# Nanobody replacements against a Sphingobacterium HPt domain-containing protein

The target was an HPt domain-containing protein from Sphingobacterium.

Target sequence: MIYQIIKPEIIQSAMMNNVEMIKQFLELYLLHTPLDFEKLTQAVSKKNKVDIAHYAHHIKPTMEYIGASEMRINFQELETLAKSDVLVEELEDTFTTIGKQFDLLMTELQSYLESLP

Starting nanobody, numbered sequentially along the chain: QVQLVESGGGLVQAGGSLRLSCAASGRTFSIFLMGWFRQAPGKEREIVGAIYGPSGITYYADSVRGRVTISRDYAQNTVYLQMNSLKPEDTAVYYCAAGKKADYGRELREVAYEYWGQGTQVTVSS

Backbone model:
């Protein structure tokens, strides 16, 4: 399979190529990470820059675990913008890009999980 | 397996408002697209709008734009359709539907949706 966002080789290396560990990691990620992202979505809706920065910061390292390097950069940009003087309206394009990437990421992780023996 | 159950339908006067709910159960962590459809008597089923999760990005059919709002509680696996300024033409059975893929660009097409509810009747009187 060819994935645009995740890098299975990074996931495999982190789990010592143990399929059962990989499945468990993917199941936990699929269960919990979207909930954290929804909190970020709500923070943007409420125009709460402190919470935007907090949840962007919190989610950012999880992108490393799955090899999503571009998304990590985009979360860093969002965190940086949220900590600056810009209005929330000025970070909405960055958030929309991240949101579309995140929804596609979840689709890819589900497909990867389904592909495992 | 995912099951979808709509609720909140009923009779309402023209100009009124109604909020529909759709509760998803089963293997819901694999659902990244949810949509509302409707079918009036003697008509083909048509899209009302869709929402992606957890991003919350929404799309609406032109015929209802400005009068409806779709929202989603991703943690509770529930999607809502708020309808305002209702017209007799909005009388229909309303269906909740769900798709497993966040395939942006296809959200307004029935082929994107794999799971369907049984529908809830909305009747708007003059």
């Amino acid at each position: 399979m060819i994935y645009q966002i995740i890098k299975p080789e990074i996931i495999q290396s982190a789990m010592m190529n143990n399929v059962e560990m990989i499945k468990q990691f993917l199941e936990l990620y699929l269960l919990h990470t979207p909930l954290d992202f929804e909190k970020l979505t709500q923070a943007v809706s409420k125009k709460n820059k402190v919470d935007i920065a907090h949840y962007a910061h919190h989610i950012k390292p999880t992108m490393e675990y799955i090899g999503a390097s571009e998304m990590r950069i985009n979360f860093q940009e969002l965190e940086t913008l949220a900590k600056s003087d810009v209005l929330v309206e000025e970070l909405e394009d960055t958030f929309t890009t991240i949101g579309k990437q995140f929804d596609l990421l979840m689709t890819e992780l589900q497909s990867y999980l389904e592909s495992l023996p | 397996q995912v099951q979808l159950v709509e609720s909140g339908g009923g009779l309402v006067q023209a100009g009124g408002s109604l909020r529909l709910s759709c509760a998803a159960s089963g293997r819901t962590f694999s659902i990244f697209l949810m949509g509302w459809f409707r079918q009036a008597p003697g008509k083909e089923r048509e899209i009302v709008g869709a929402i992606y999760g957890p991003s919350g990005i929404t799309y609406y059919a032109d015929s209802v734009r400005g009068r409806v709002t779709i929202s989603r509680d991703y943690a509770q696996n529930t999607v809502y359709l708020q309808m305002n300024s209702l017209k007799p033409e909005d009388t229909a059975v309303y269906y909740c539907a769900a798709g497993k893929k966040a395939d942006y660009g296809r959200e307004l097409r029935e082929v994107a949706y794999e799971y369907w509810g049984q529908g809830t009747q909305v009747t708007v009187s003059s």

All structures here were computed, and every statement about binding is a prediction from a modeled interface, not a measurement.

## S55→Q

The binder's S55, in CDR2, lay against target G99 and hydrogen-bonded to target D103 through both backbone and side chain. With glutamine there, the design was predicted to bind much more weakly than the starting nanobody, which remained the incumbent, or best design so far. No reliable pose emerged. Serine probably fitted a tight space beside the glycine while holding its hydroxyl at the right distance from D103.

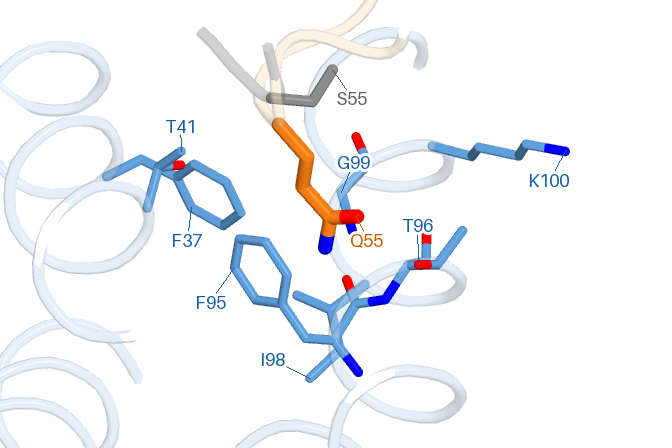
S55→Q overlaid on the earlier pose near target G99 and K100, with the old side chain gray, the new one orange and target residues blue. The close-ups each come from a single predicted structure, whose polar contacts are dashed; a bond that most other predictions lack is treated as absent in the text.

## I57→N

Also in CDR2, the binder's I57 rested against target K100. Asparagine was predicted to weaken binding greatly, and the complex could not be modeled with confidence. Lysine has a long hydrocarbon stem beneath its charged tip, which likely suited an aliphatic partner better than a short polar amide.

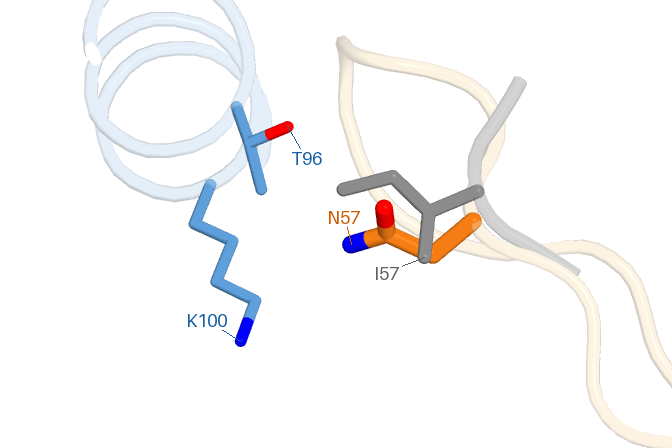
I57→N overlaid on the earlier pose, beside target T96 and K100.

## S55→R

Arginine replaced the binder serine that touched target G99 and bonded to D103. This design underperformed badly in silico and had no dependable pose. Arginine can pair with aspartate, but a side chain that long presumably could not fit where serine had.

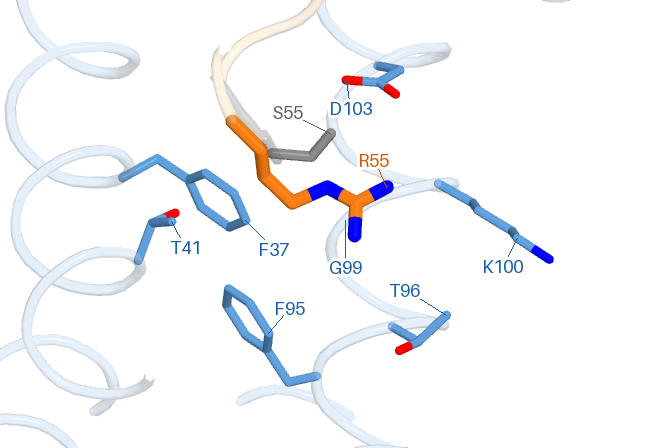
S55→R with target residues including G99, K100 and D103.

## S30→H

In CDR1, the binder's S30 contacted target Q110. Histidine left predicted binding about the same, so the incumbent stayed. The ring kept the Q110 contact and also reached target L30. This position apparently had room for more bulk, though the added contact brought no evident benefit.

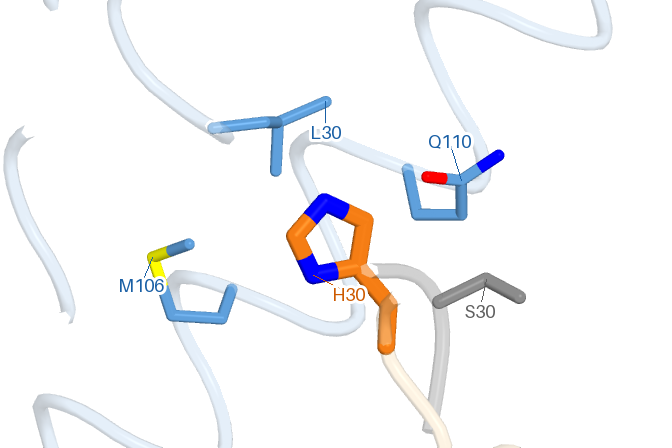
S30→H near target L30, M106 and Q110.

## P54→V

The binder's P54, in CDR2, sat against target P34, F37 and F102, with a backbone hydrogen bond to target T41. The valine design was predicted to bind more tightly and became the incumbent.

V54 kept the three nonpolar contacts, added target M106, and made its backbone bond to target D103 instead. Elsewhere, binder F32 gained a contact with target Q110, and binder Y52 with D103. The binder's framework lost backbone bonds from Y74 and A75 to target E38, but its D73 also no longer sat close to that like charge. Valine suits a hydrophobic patch and, unlike proline, has a backbone NH to donate. Either feature, or the reduced repulsion, could have contributed.

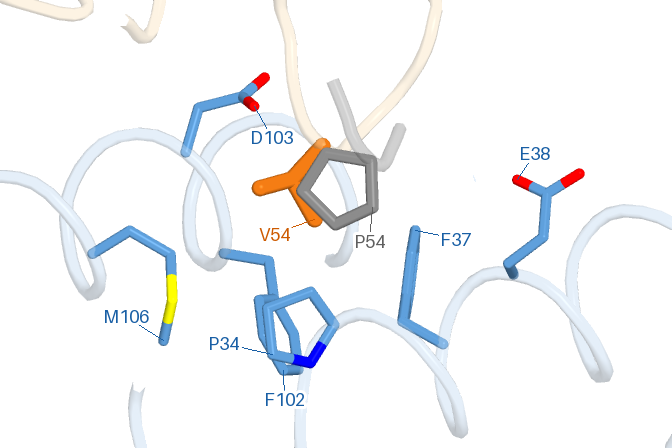
P54→V among target P34, F37, F102, D103 and M106.

## Y59→E

The binder's Y59, in CDR2, only grazed target K100. Glutamate caused a large drop in predicted binding relative to the V54 incumbent. E59 formed no lasting contact with the target, despite the nearby lysine, and binder A102 lost its contact with target L104. So faint an original contact hardly explained the drop; the tyrosine may have supported the binder's own loops.

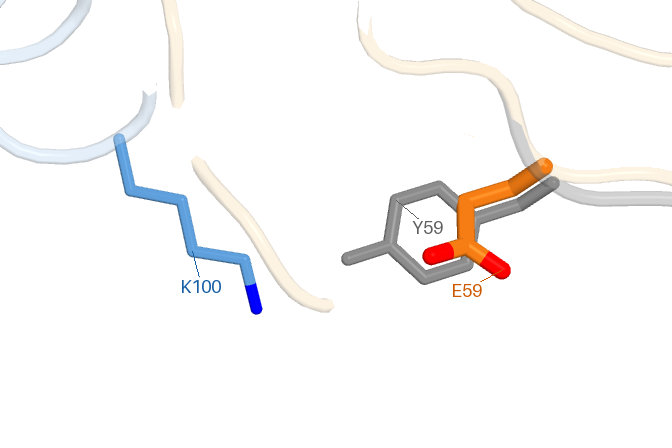
Y59→E beside target K100.

## F32→S

In the incumbent's CDR1, F32 lay across target M106, T107 and Q110. The serine design outperformed the incumbent in silico and took its place, carrying V54 forward.

S32 traded those contacts for a hydrogen bond to target T107. Binder F29 also picked up target L30, and the binder's K100 formed a salt bridge with target E114. A small, neutral hydroxyl probably suited the threonine, and removing the ring may have let neighboring residues settle against the target.

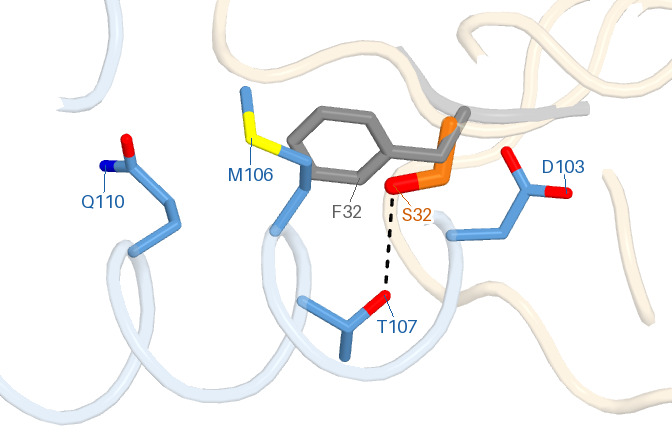
F32→S near target M106, T107 and Q110.

## Y59→P

Proline replaced binder Y59, which had only a marginal contact with target K100. The design was predicted to bind far more weakly than the V54/S32 incumbent. Like glutamate, proline held no stable contact with the target. Two very different replacements faring alike suggested a structural role for the tyrosine, although the contacts could not establish one.

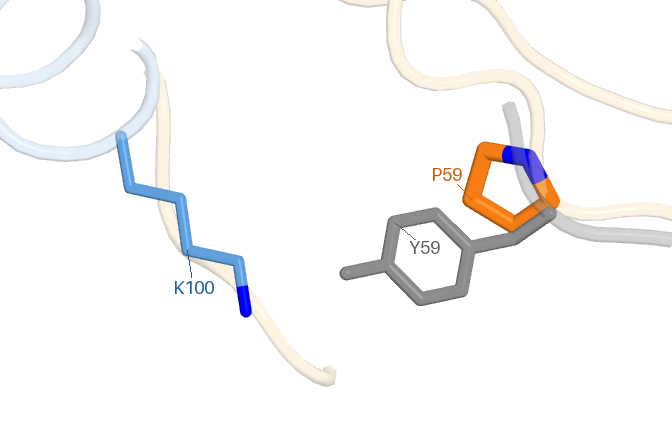
Y59→P beside target K100.

## K101→R

The binder's K101, in CDR3, leaned on target T107. Arginine made little difference in silico and was not retained. R101 touched the same threonine, suggesting that either long, positively charged side chain could serve.

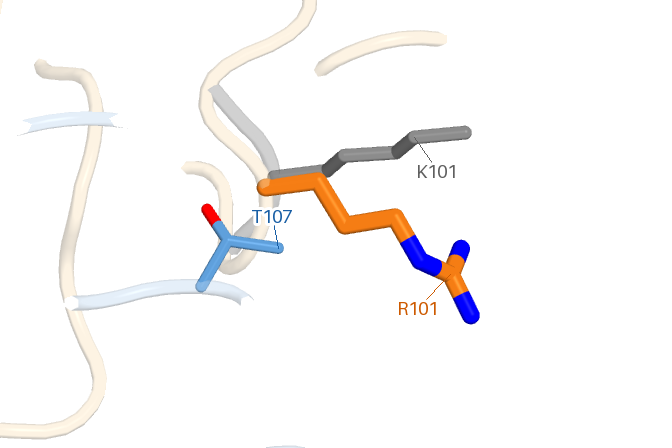
K101→R beside target T107.

## S55→T

Binder S55 still sat against target G99 and hydrogen-bonded to D103 when threonine replaced it. Predicted binding weakened sharply, and no trustworthy pose was found. Threonine keeps the hydroxyl and adds just a methyl group. Taken with glutamine and arginine, this implied that the site had almost no room beyond serine.

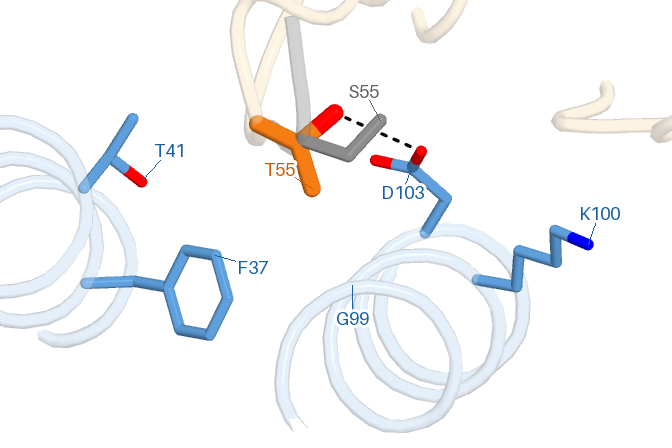
S55→T with target residues including G99, K100 and D103.

## I57→L

Leucine took the place of binder I57, which lay along target K100. The design performed about as well as the incumbent in silico and did not displace it. L57 preserved the lysine contact, consistent with a preference for a medium-sized aliphatic side chain, whatever its branching.

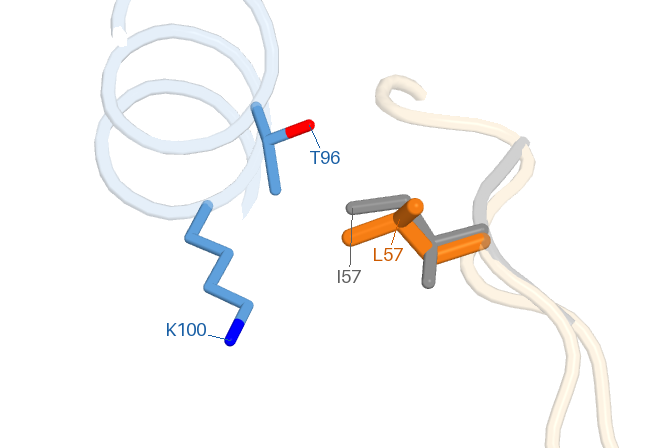
I57→L beside target T96 and K100.

## Y52→T

The binder's Y52, in CDR2, had rested against target D103 since V54 was introduced. With threonine, the design fell far below the incumbent in silico, and its placement on the target was uncertain. The shorter side chain probably could not fill the ring's space, either against D103 or within the binder.

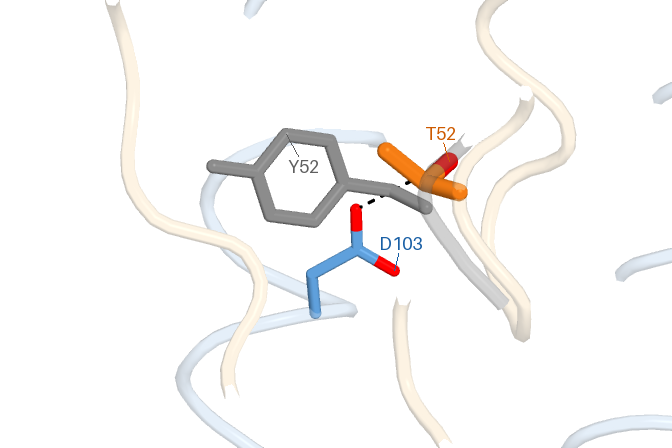
Y52→T beside target D103.

## S32→D

The incumbent's S32 hydrogen-bonded to target T107. Aspartate was predicted to weaken binding severely and yielded no convincing pose. It would have put a negative charge near target D103, so repulsion was a plausible cause. Serine's advantage over phenylalanine thus did not extend to every small polar residue.

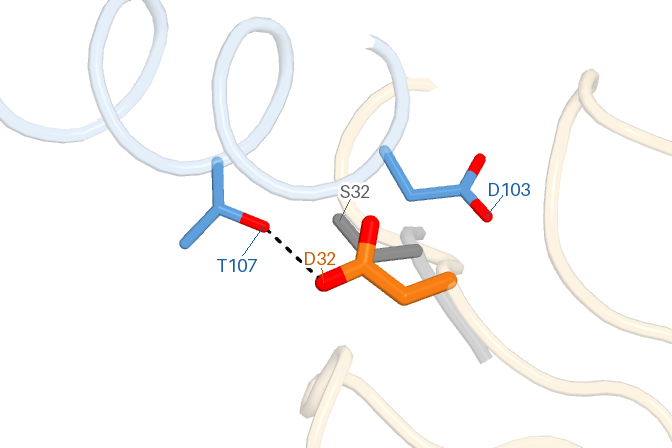
S32→D near target D103 and T107.

## I57→W

Binder I57, the partner of target K100, was replaced with tryptophan. This design was predicted to bind much more weakly, and modeling gave no reliable complex. The indole was likely too bulky. Alongside asparagine and leucine, it suggested that both size and nonpolar character mattered here.

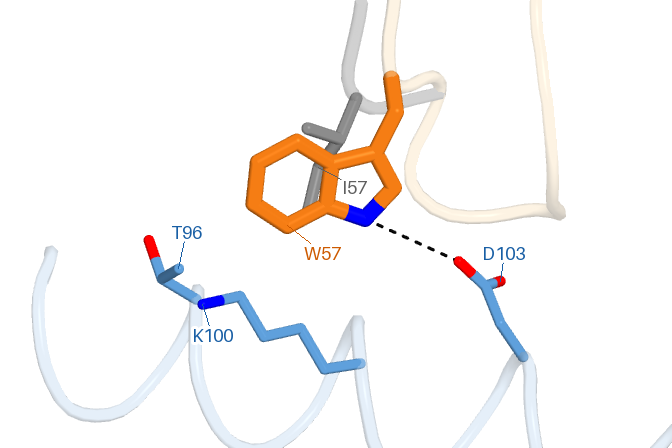
I57→W near target T96, K100 and D103.

## K101→S

Serine replaced binder K101, which contacted target T107. The design underperformed the incumbent in silico and was set aside. S101 scarcely reached the threonine. Since arginine had been tolerated, length probably mattered, though a role for the positive charge could not be excluded.

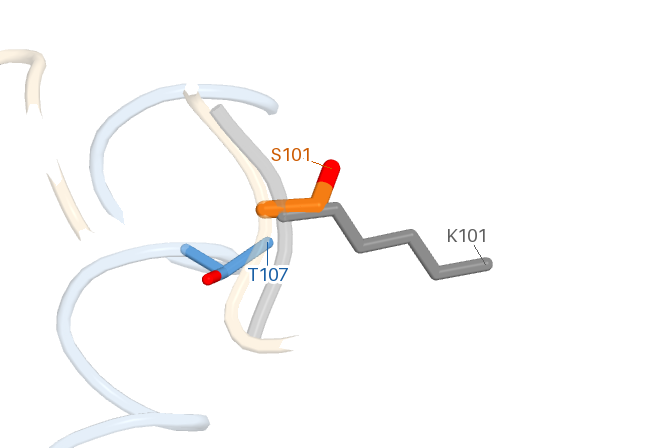
K101→S beside target T107.

## The best design

The best design carried F32→S/P54→V. It was predicted to bind far more tightly than the starting nanobody, with moderate confidence in its modeled interface.

Final sequence: QVQLVESGGGLVQAGGSLRLSCAASGRTFSISLMGWFRQAPGKEREIVGAIYGVSGITYYADSVRGRVTISRDYAQNTVYLQMNSLKPEDTAVYYCAAGKKADYGRELREVAYEYWGQGTQVTVSS

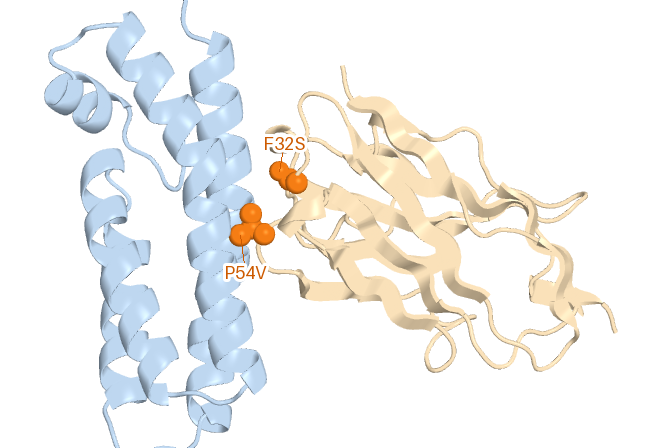
The whole final complex, with the target pale blue, the binder pale orange and the side chains changed from the start as orange spheres.

## What this target wants from a binder

The predictions favored a close fit around the target's helical stretch from G99 to T107. Target D103 was the hub, hydrogen-bonded by binder S55, Y104 and the V54 backbone, and contacted by Y52 and A102. Salt bridges from binder R72 to target E38 and from binder K100 to target E114 flanked this center, while binder F29 covered target L30 and binder Y74 covered target P34 and L35. Apart from 52, 54 and 55, none of these binder positions was varied.

On the binder, the models preferred valine over proline at 54, against target F37 and F102, and serine at 55. They favored isoleucine or leucine at 57, a small neutral hydroxyl at 32, lysine or arginine at 101, and tyrosines at 52 and 59. Position 30 accepted serine or histidine.

The predictions argued against enlarging binder position 55, placing a negative charge at 32, using a polar amide or bulky ring at 57, shortening 52 or 101, and treating Y59 as dispensable because it made so little contact.